The starting design is a 65-residue minibinder with one long strand and two helices, set against a C-type lectin domain-containing protein from a sea star (Asteroidea). All the structures and binding changes described here come from computer prediction, with nothing measured at the bench.

Target sequence: MLVYYILTLIISYVWADGVSFQREQPVCPPGWLAWQDACYILLPDKMNWWQAKTVCDRPGSSLVVPDSQEEQDFIWREMRSRMEKIVGNSTTKLQLWIGCTDFDNTGLLTCIGVQGRPGFTKWSKGNPHTDEGQDCIRMDQKYEGRWGDSGCNAKHFGACEMRVSRRLYCLQADADGRFTPQCLLNHEIKNLTAAGVIGCGQACWAEPRCHSFNLWQKGDDKKVCQLNNASSIEADPAFLKKVESCNFFDL

Starting binder: MSEIMIQFVLNATGKSDEIIKKFLELSRKKAKEFGVDIDKEPKHLTKEEADELLDSIVKIAQELN

Modelled complex:
Amino acid sequence: MLVYYILTLIISYVWADGVSFQREQPVCPPGWLAWQDACYILLPDKMNWWQAKTVCDRPGSSLVVPDSQEEQDFIWREMRSRMEKIVGNSTTKLQLWIGCTDFDNTGLLTCIGVQGRPGFTKWSKGNPHTDEGQDCIRMDQKYEGRWGDSGCNAKHFGACEMRVSRRLYCLQADADGRFTPQCLLNHEIKNLTAAGVIGCGQACWAEPRCHSFNLWQKGDDKKVCQLNNASSIEADPAFLKKVESCNFFDL
Amino acid sequence: MSEIMIQFVLNATGKSDEIIKKFLELSRKKAKEFGVDIDKEPKHLTKEEADELLDSIVKIAQELN
């Protein structure tokens, strides 16, 4: 099992009156729509189920599988809106592939990323059908987004879902507006060794009391990851000090 | 799921638009050395690649002071 990282860059501003403003606020990579702990994107072309699965398949990403009524409603609402923009003023009914099938002909639904049977389904009345060759599952506009089965070679839109753990790390300027090497002192929870910002930040996220961290090079080969129990806003500003080879990050 | 999205935030309070634009330009150029196009489909990085890129971006911010 590999862990992969996606890096996004956000610019944040605080106005003189204390009102903050972020110039860029990407929750997901460009083109992806954020919702809770996931990112979603509509594929721009209609394709069969296998093609849609293949396009979505990459580490951490796959064809959408709604796992709750709340997620079902979100996916259908947002993807329908986007599909409508692609087709324009066409009267064509819209369908969206989801990552569920009955390829084994066991009568058992299999969904990507779900062990065993899915805990959530949203079948339209009279679905699924028992007919041979209707092994792939779609949301359908004629069912107001509820599920129907379909032949897998039919061409419909598809959408990809990326379930990610999102981690914010904010680099703060000092009082003079410069990005200097600095640490927050006198707020430490614990120290540990880390290879870099990613490992230190993950340790901070795993520690409920951690609000910020220092990462500094204290020799030739080692970085010290120091977890802090306060953010720059919470801490006494007198303890945010210039320290050679130290970088301070707010969560 | 084995995917972690790192949202690196630069607090640019008090920085001019020119400095911010240059920071973004240099950061995008550095990211492309890792095969990352920030404006397009995300590229998956190893932990080591992500650490190296973030370290480089921090250094860019520090040099543009």

The binder's strand, Glu3 to Ala12, slots between two stretches of the target, making backbone hydrogen bonds to the N-terminal segment on one side and to Ser165 through Leu171 on the other. Its first helix leans on target Leu9 and Ile11. Its second helix runs from target Val197 and Ile198, past Leu171 and Phe249, to Phe179.

Round 1 introduces p.Met5Asp and p.Ile20Ala into the binder, and the variant is predicted to bind far more weakly. Met5 had nestled among target Ile6, Pro29, Val164 and Arg166, while Ile20 only grazed target Ile11. A short, charged aspartate may be costly in that largely nonpolar niche, but there is no reliable pose to inspect, and the two effects cannot be separated.

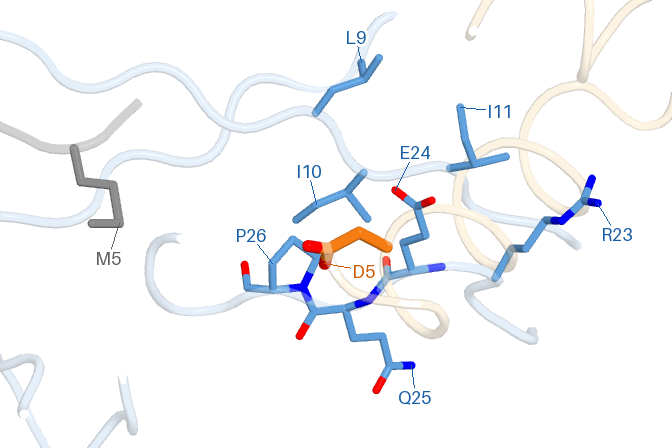
Here p.Met5Asp is overlaid on the earlier pose, with the old side chain gray, the new one orange, and target residues including Ile10 and Pro26 blue. Each close-up shows one of several predicted models, with close polar atoms joined by dashes; the text follows the consensus of the predictions, so the two can differ.

Round 2 tries p.Asn65Tyr, which is predicted to bind more weakly than the starting design. The binder's terminal asparagine touched target Arg178 and Phe179 and hydrogen-bonded to the Phe179 backbone. Tyrosine keeps only the Arg178 contact, suggesting that a compact amide suits this exposed backbone better than a bulky ring.

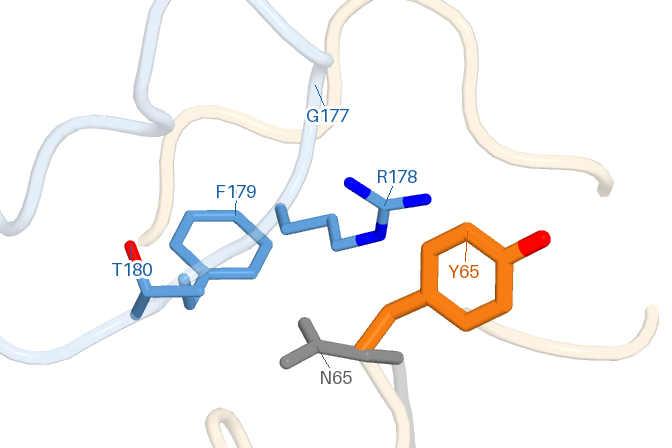
The p.Asn65Tyr site is shown with target Arg178 and Phe179.

With p.Phe8Met and p.Leu45Ile in round 3, predicted binding is far weaker. Phe8 sat mid-strand against target Leu9, Leu171 and Phe249, and Leu45, in a binder loop, made a backbone hydrogen bond to target Tyr5. The variant cannot be placed with confidence. Losing the ring could loosen the packing, or the beta-branched isoleucine could strain the loop.

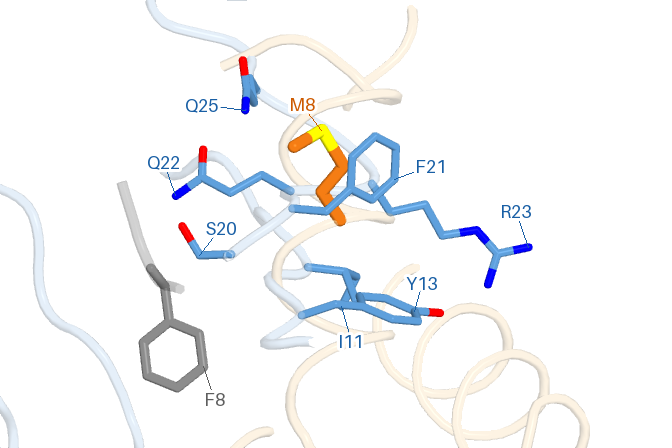
The p.Phe8Met mutation is laid onto the earlier pose, near target Ile11, Tyr13 and Phe21.

Round 4 pairs p.Ile6Met with p.Phe8Ile and is predicted to bind more weakly. Binder Ile6 had fitted against target Leu7, Arg167, Tyr169 and Ile198, on the same face of the strand as Phe8. No trustworthy pose emerges, but both replacements are nonpolar, so hydrophobicity alone seems insufficient on this face.

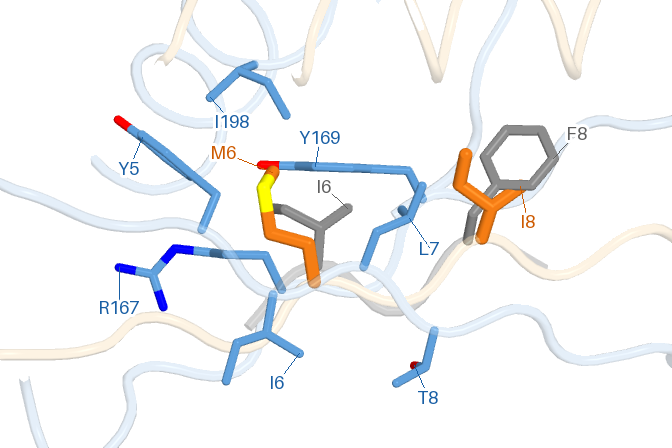
Mutations p.Ile6Met and p.Phe8Ile are superimposed on the earlier pose beside target Leu7, Tyr169 and Ile198.

In round 5, p.Ile6Val and p.Leu10Arg give a design predicted to bind much more weakly. Binder Leu10 lay among target Ile11, Leu171 and Phe179, a greasy setting that probably resists a charge, while valine shortens the side chain at position 6. The variant's placement is uncertain, and either mutation could contribute. The starting design remains the current lead.

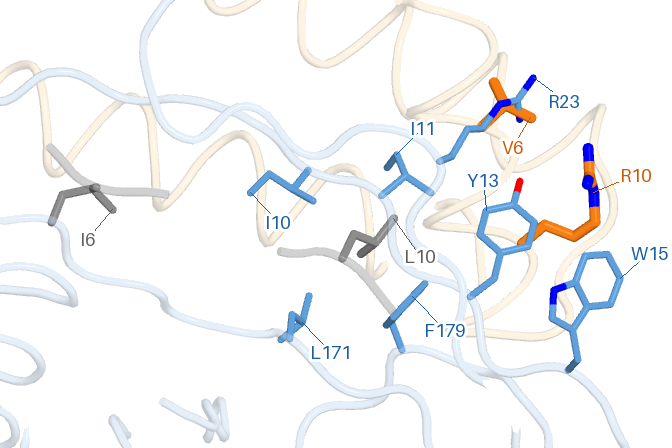
The earlier pose carries an overlay of p.Ile6Val and p.Leu10Arg, with target Ile11, Leu171 and Phe179.

Round 6 makes the charge reversal p.Lys47Glu, which is predicted to bind more tightly and becomes the current lead. In the binder's second helix, lysine and glutamate both touch target Tyr5 and Ile198, so the contacts do not explain the gain. One possibility is that a negative charge suits the nearby start of a target helix, where backbone amides are exposed.

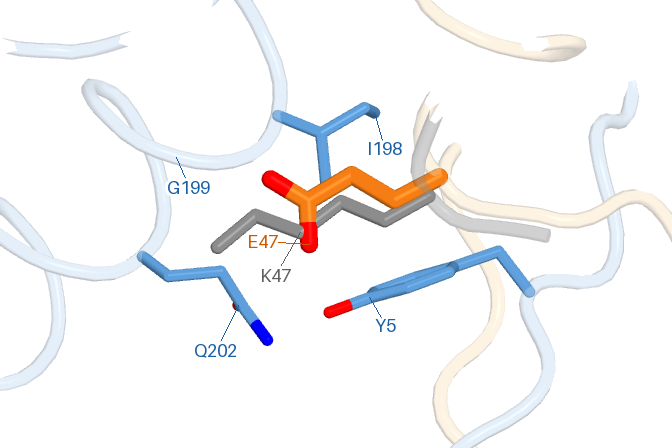
The p.Lys47Glu site appears with target Tyr5, Ile198, Gly199 and Gln202.

Round 7 combines p.Lys40Glu with the reversion p.Glu47Lys, and predicted binding weakens. Either residue at binder position 40 merely brushes target Pro30, and position 47 keeps its neighbours. Elsewhere, binder Phe8 loses target Phe249, while binder Leu10 gains target Ile11. The result agrees with a preference for Glu47, though position 40 may also play a part.

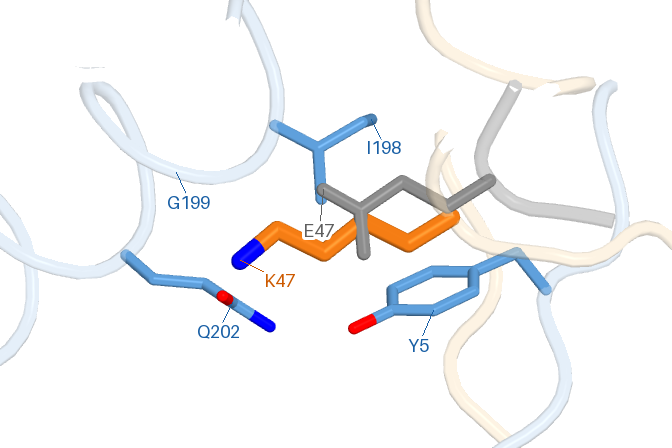
The p.Glu47Lys reversion is drawn beside target Tyr5 and Ile198.

The round 8 variant, p.Phe8Met with p.Thr46Ile, is predicted to bind more weakly than the current lead. Methionine retains a backbone hydrogen bond to target Ile10 but gives up the ring's packing against target Leu9, Leu171 and Phe249. Binder position 46 hardly reaches target Tyr5 before or after, making position 8 the likelier cause, although it is not tested alone.

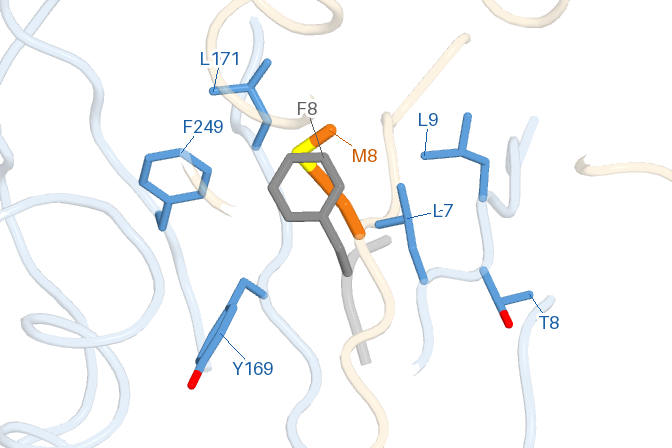
The p.Phe8Met mutation is shown among target Leu9, Leu171 and Phe249.

Round 9 brings p.Gln7Ile and p.Ile20Lys; the design is predicted to bind more tightly, and both are carried forward. Ile7 preserves glutamine's backbone pairing and its contacts with target Ile10 and Leu168, and adds packing against Arg166. Lys20 touches target Tyr13, as isoleucine did. Extra packing and isoleucine's taste for strands could explain the gain, but the lysine may share the credit.

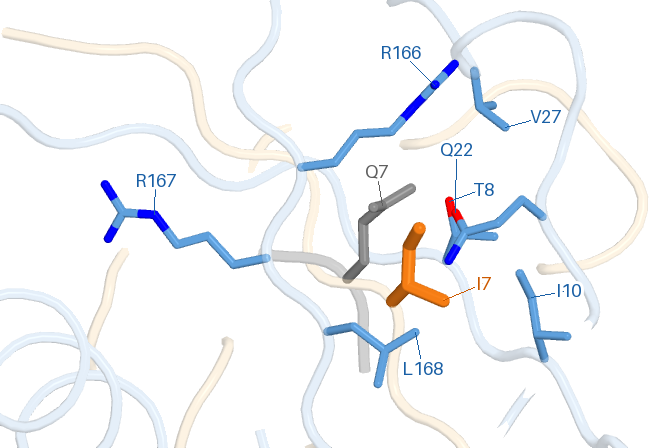
Target Ile10, Arg166 and Leu168 surround the p.Gln7Ile site.

In round 10, p.Met5Arg and p.Ile57Val leave predicted binding about the same, so neither is kept. Arginine still lies against target Ile6, Val27 and Val164, trading contacts with Pro26 and Arg166 for a hydrogen bond to the Val27 backbone. The smaller Val57 draws away from target Leu9. Binder position 5 apparently tolerates a long polar side chain, even a charged one.

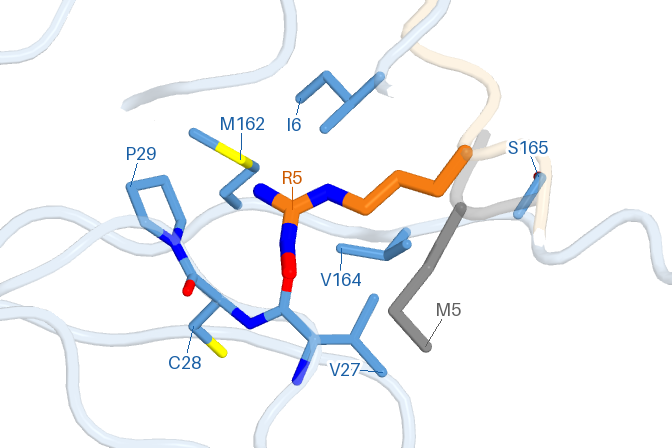
The p.Met5Arg mutation is seen with target Ile6, Val27 and Val164.

Round 11 tests p.Phe8His and p.Asp51Asn, a combination predicted to bind more weakly. In the current lead, Phe8 meets target Leu9, Tyr169 and Phe249; histidine instead contacts target Glu24 and Leu168, and binder Ile6 loses contacts with the target's N-terminal segment. Asn51 reproduces aspartate's hydrogen bonds to the backbone of target Val197 and Ile198. Suspicion therefore falls on the more polar ring, although removing the aspartate's charge could matter too.

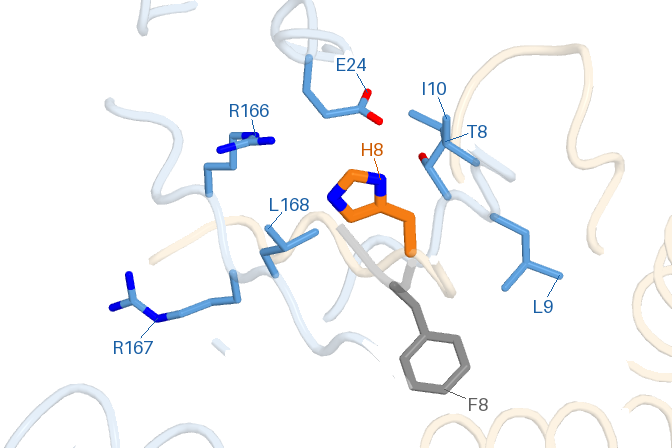
The p.Phe8His site is drawn with target Leu9, Glu24 and Leu168.

With p.Met5Gln and p.Phe8Leu, the round 12 design is predicted to bind more tightly and takes over as the current lead. Gln5 packs less widely than methionine but stays against target Val27 and Val164 and hydrogen-bonds to the Val27 backbone. Leu8 keeps target Phe249, lets go of Leu9 and Tyr169, and pairs with the backbone of target Ser12 and Val14. The target's N-terminal strand has changed register, so that binder Ile6 now pairs with target Ile10, and binder Leu10 with target Val14. Leucine may fit this arrangement more easily than a ring, but neither mutation is isolated.

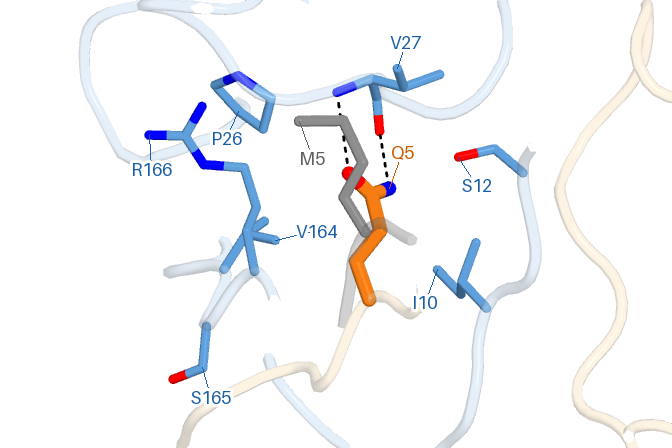
The p.Met5Gln mutation appears beside target Pro26, Val27 and Val164.

Predicted binding is weaker in round 13, with p.Leu10Phe and p.Ala31Pro. Phe10 keeps target Phe179 and reaches target Leu9 and Leu171, but leucine's backbone hydrogen bonds to target Val14 and Ala16 disappear, and binder Leu8 loses Phe249. Position 31 gives up a marginal contact with target Tyr13. The ring may disturb strand pairing, while proline, lacking an amide hydrogen, may disrupt the binder's first helix.

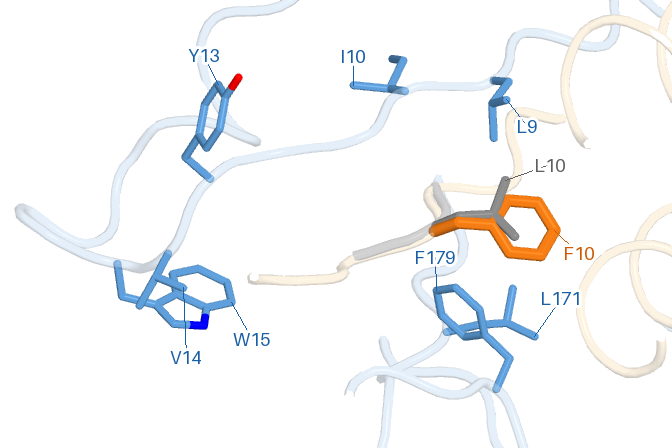
The p.Leu10Phe site is shown with target Leu9, Leu171 and Phe179.

Round 14, p.Leu10Val plus p.Ala12Met, is predicted to bind about as tightly as the current lead, which stays. Both positions retain target Phe179, with valine adding target Leu171 and methionine target Ile11. The pose moves, and binder Ile6 pairs with target Ile6 again. More than one strand register thus seems compatible with similar predicted binding.

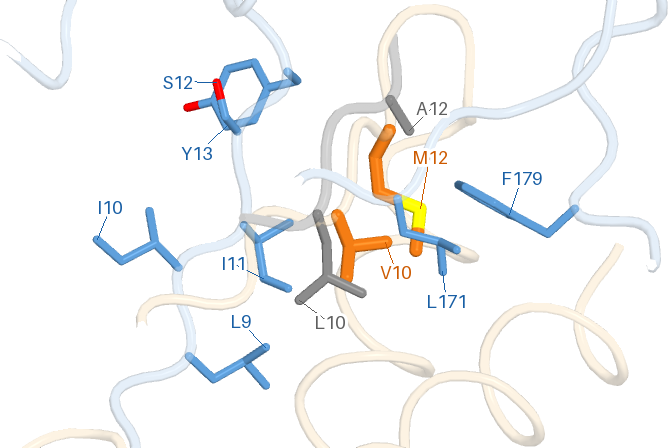
Mutations p.Leu10Val and p.Ala12Met are drawn with target Ile11, Ser12, Leu171 and Phe179.

Round 15 couples p.Ile4Glu with p.Leu10Val; predicted binding is essentially unchanged, and both are set aside. Ile4 had rested against target Leu7, Leu9 and Arg167, whereas glutamate forms a salt bridge to Arg167 and a hydrogen bond to target Gln202. Val10 holds on to target Phe179 as the register slides again. The new polar contacts may simply offset the lost nonpolar packing.

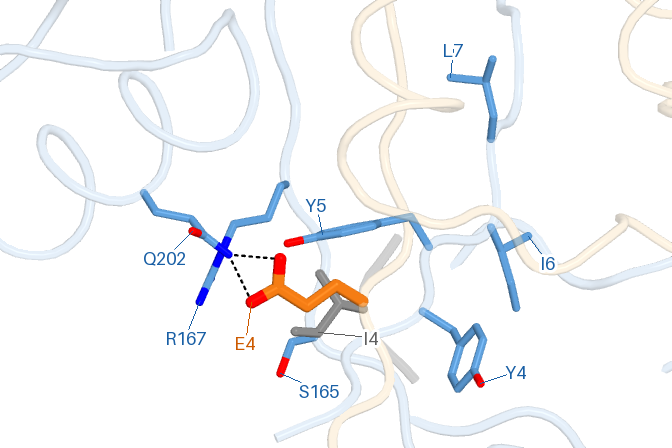
The p.Ile4Glu mutation is shown near target Tyr5, Arg167 and Gln202.

In round 16, p.Thr13Ser makes no appreciable difference to predicted binding and is not retained. Both side chains only skim target Asp17, Gly18 and Gly177 from a binder loop, so threonine's methyl group probably contributes little.

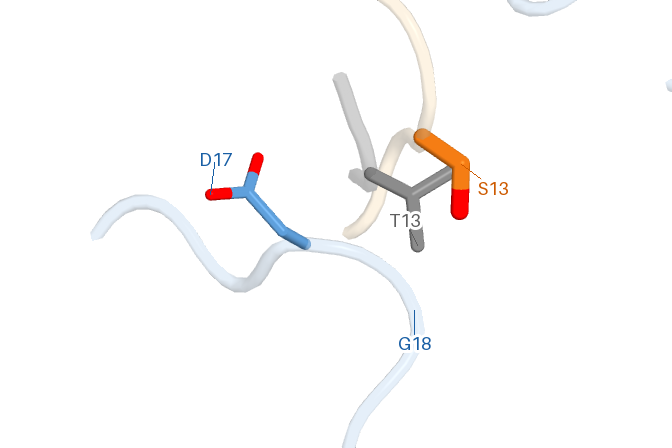
The p.Thr13Ser site appears with target Asp17 and Gly18.

Round 17 introduces p.Ile6Ala and p.Leu53Ile, with predicted binding level with the current lead, which is kept. Alanine retains target Tyr169 but loses target Ile11, Arg167 and Ile198, along with its backbone pairing. Binder position 53 switches from target Ile11 to Leu9. New contacts, from binder Ala12 to target Trp15 and from binder Glu47 to the backbone of target Gly199, may compensate.

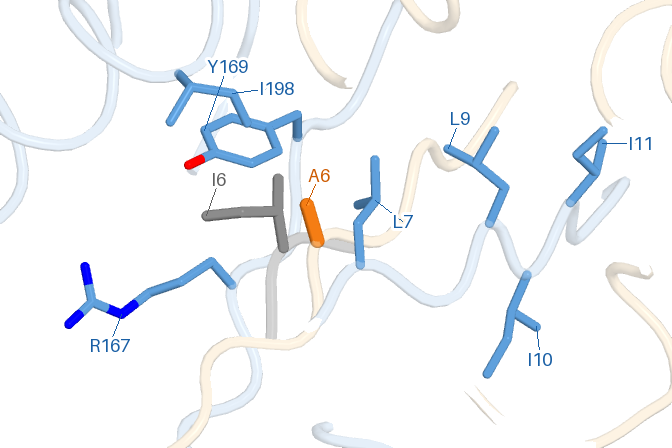
The p.Ile6Ala mutation is drawn among target Ile11, Arg167, Tyr169 and Ile198.

The best design overall is the one from round 12, carrying p.Met5Gln, p.Gln7Ile, p.Phe8Leu, p.Ile20Lys and p.Lys47Glu. It is predicted to bind far more tightly than the starting design, and its interface is modelled with confidence.

Final binder: MSEIQIILVLNATGKSDEIKKKFLELSRKKAKEFGVDIDKEPKHLTEEEADELLDSIVKIAQELN

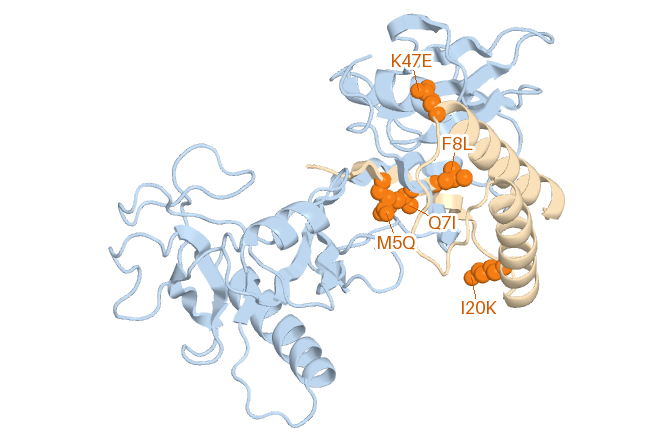
The whole final complex has the target in pale blue and the binder in pale orange, with side chains that differ from the start as orange spheres.

For this target, the predictions favor a binder strand paired along both edges, with nonpolar side chains through its middle: Ile7 against target Leu168, Leu8 against Phe249, and leucine or valine at position 10 against Phe179. Position 5 accommodates a long side chain, such as glutamine, that can reach the backbone of target Val27. Position 4 tolerates glutamate and position 6 alanine, at least in the combinations tried.

On the binder's helices, the clearest preference is glutamate over lysine at position 47. The best model also has Asp51 bonded to the backbone of target Gly196 through Ile198, Leu54 and Val58 covering hydrophobic surface, and Lys20 forming a salt bridge with target Asp17. At the binder's end, Asn65 supplies a small amide for the backbone of target Phe179.

The predictions argue against tyrosine at binder position 65. They also disfavor designs with aspartate at 5, methionine, isoleucine or histidine at 8, arginine or phenylalanine at 10, or proline in the first helix, although each of those warnings rests on paired mutations.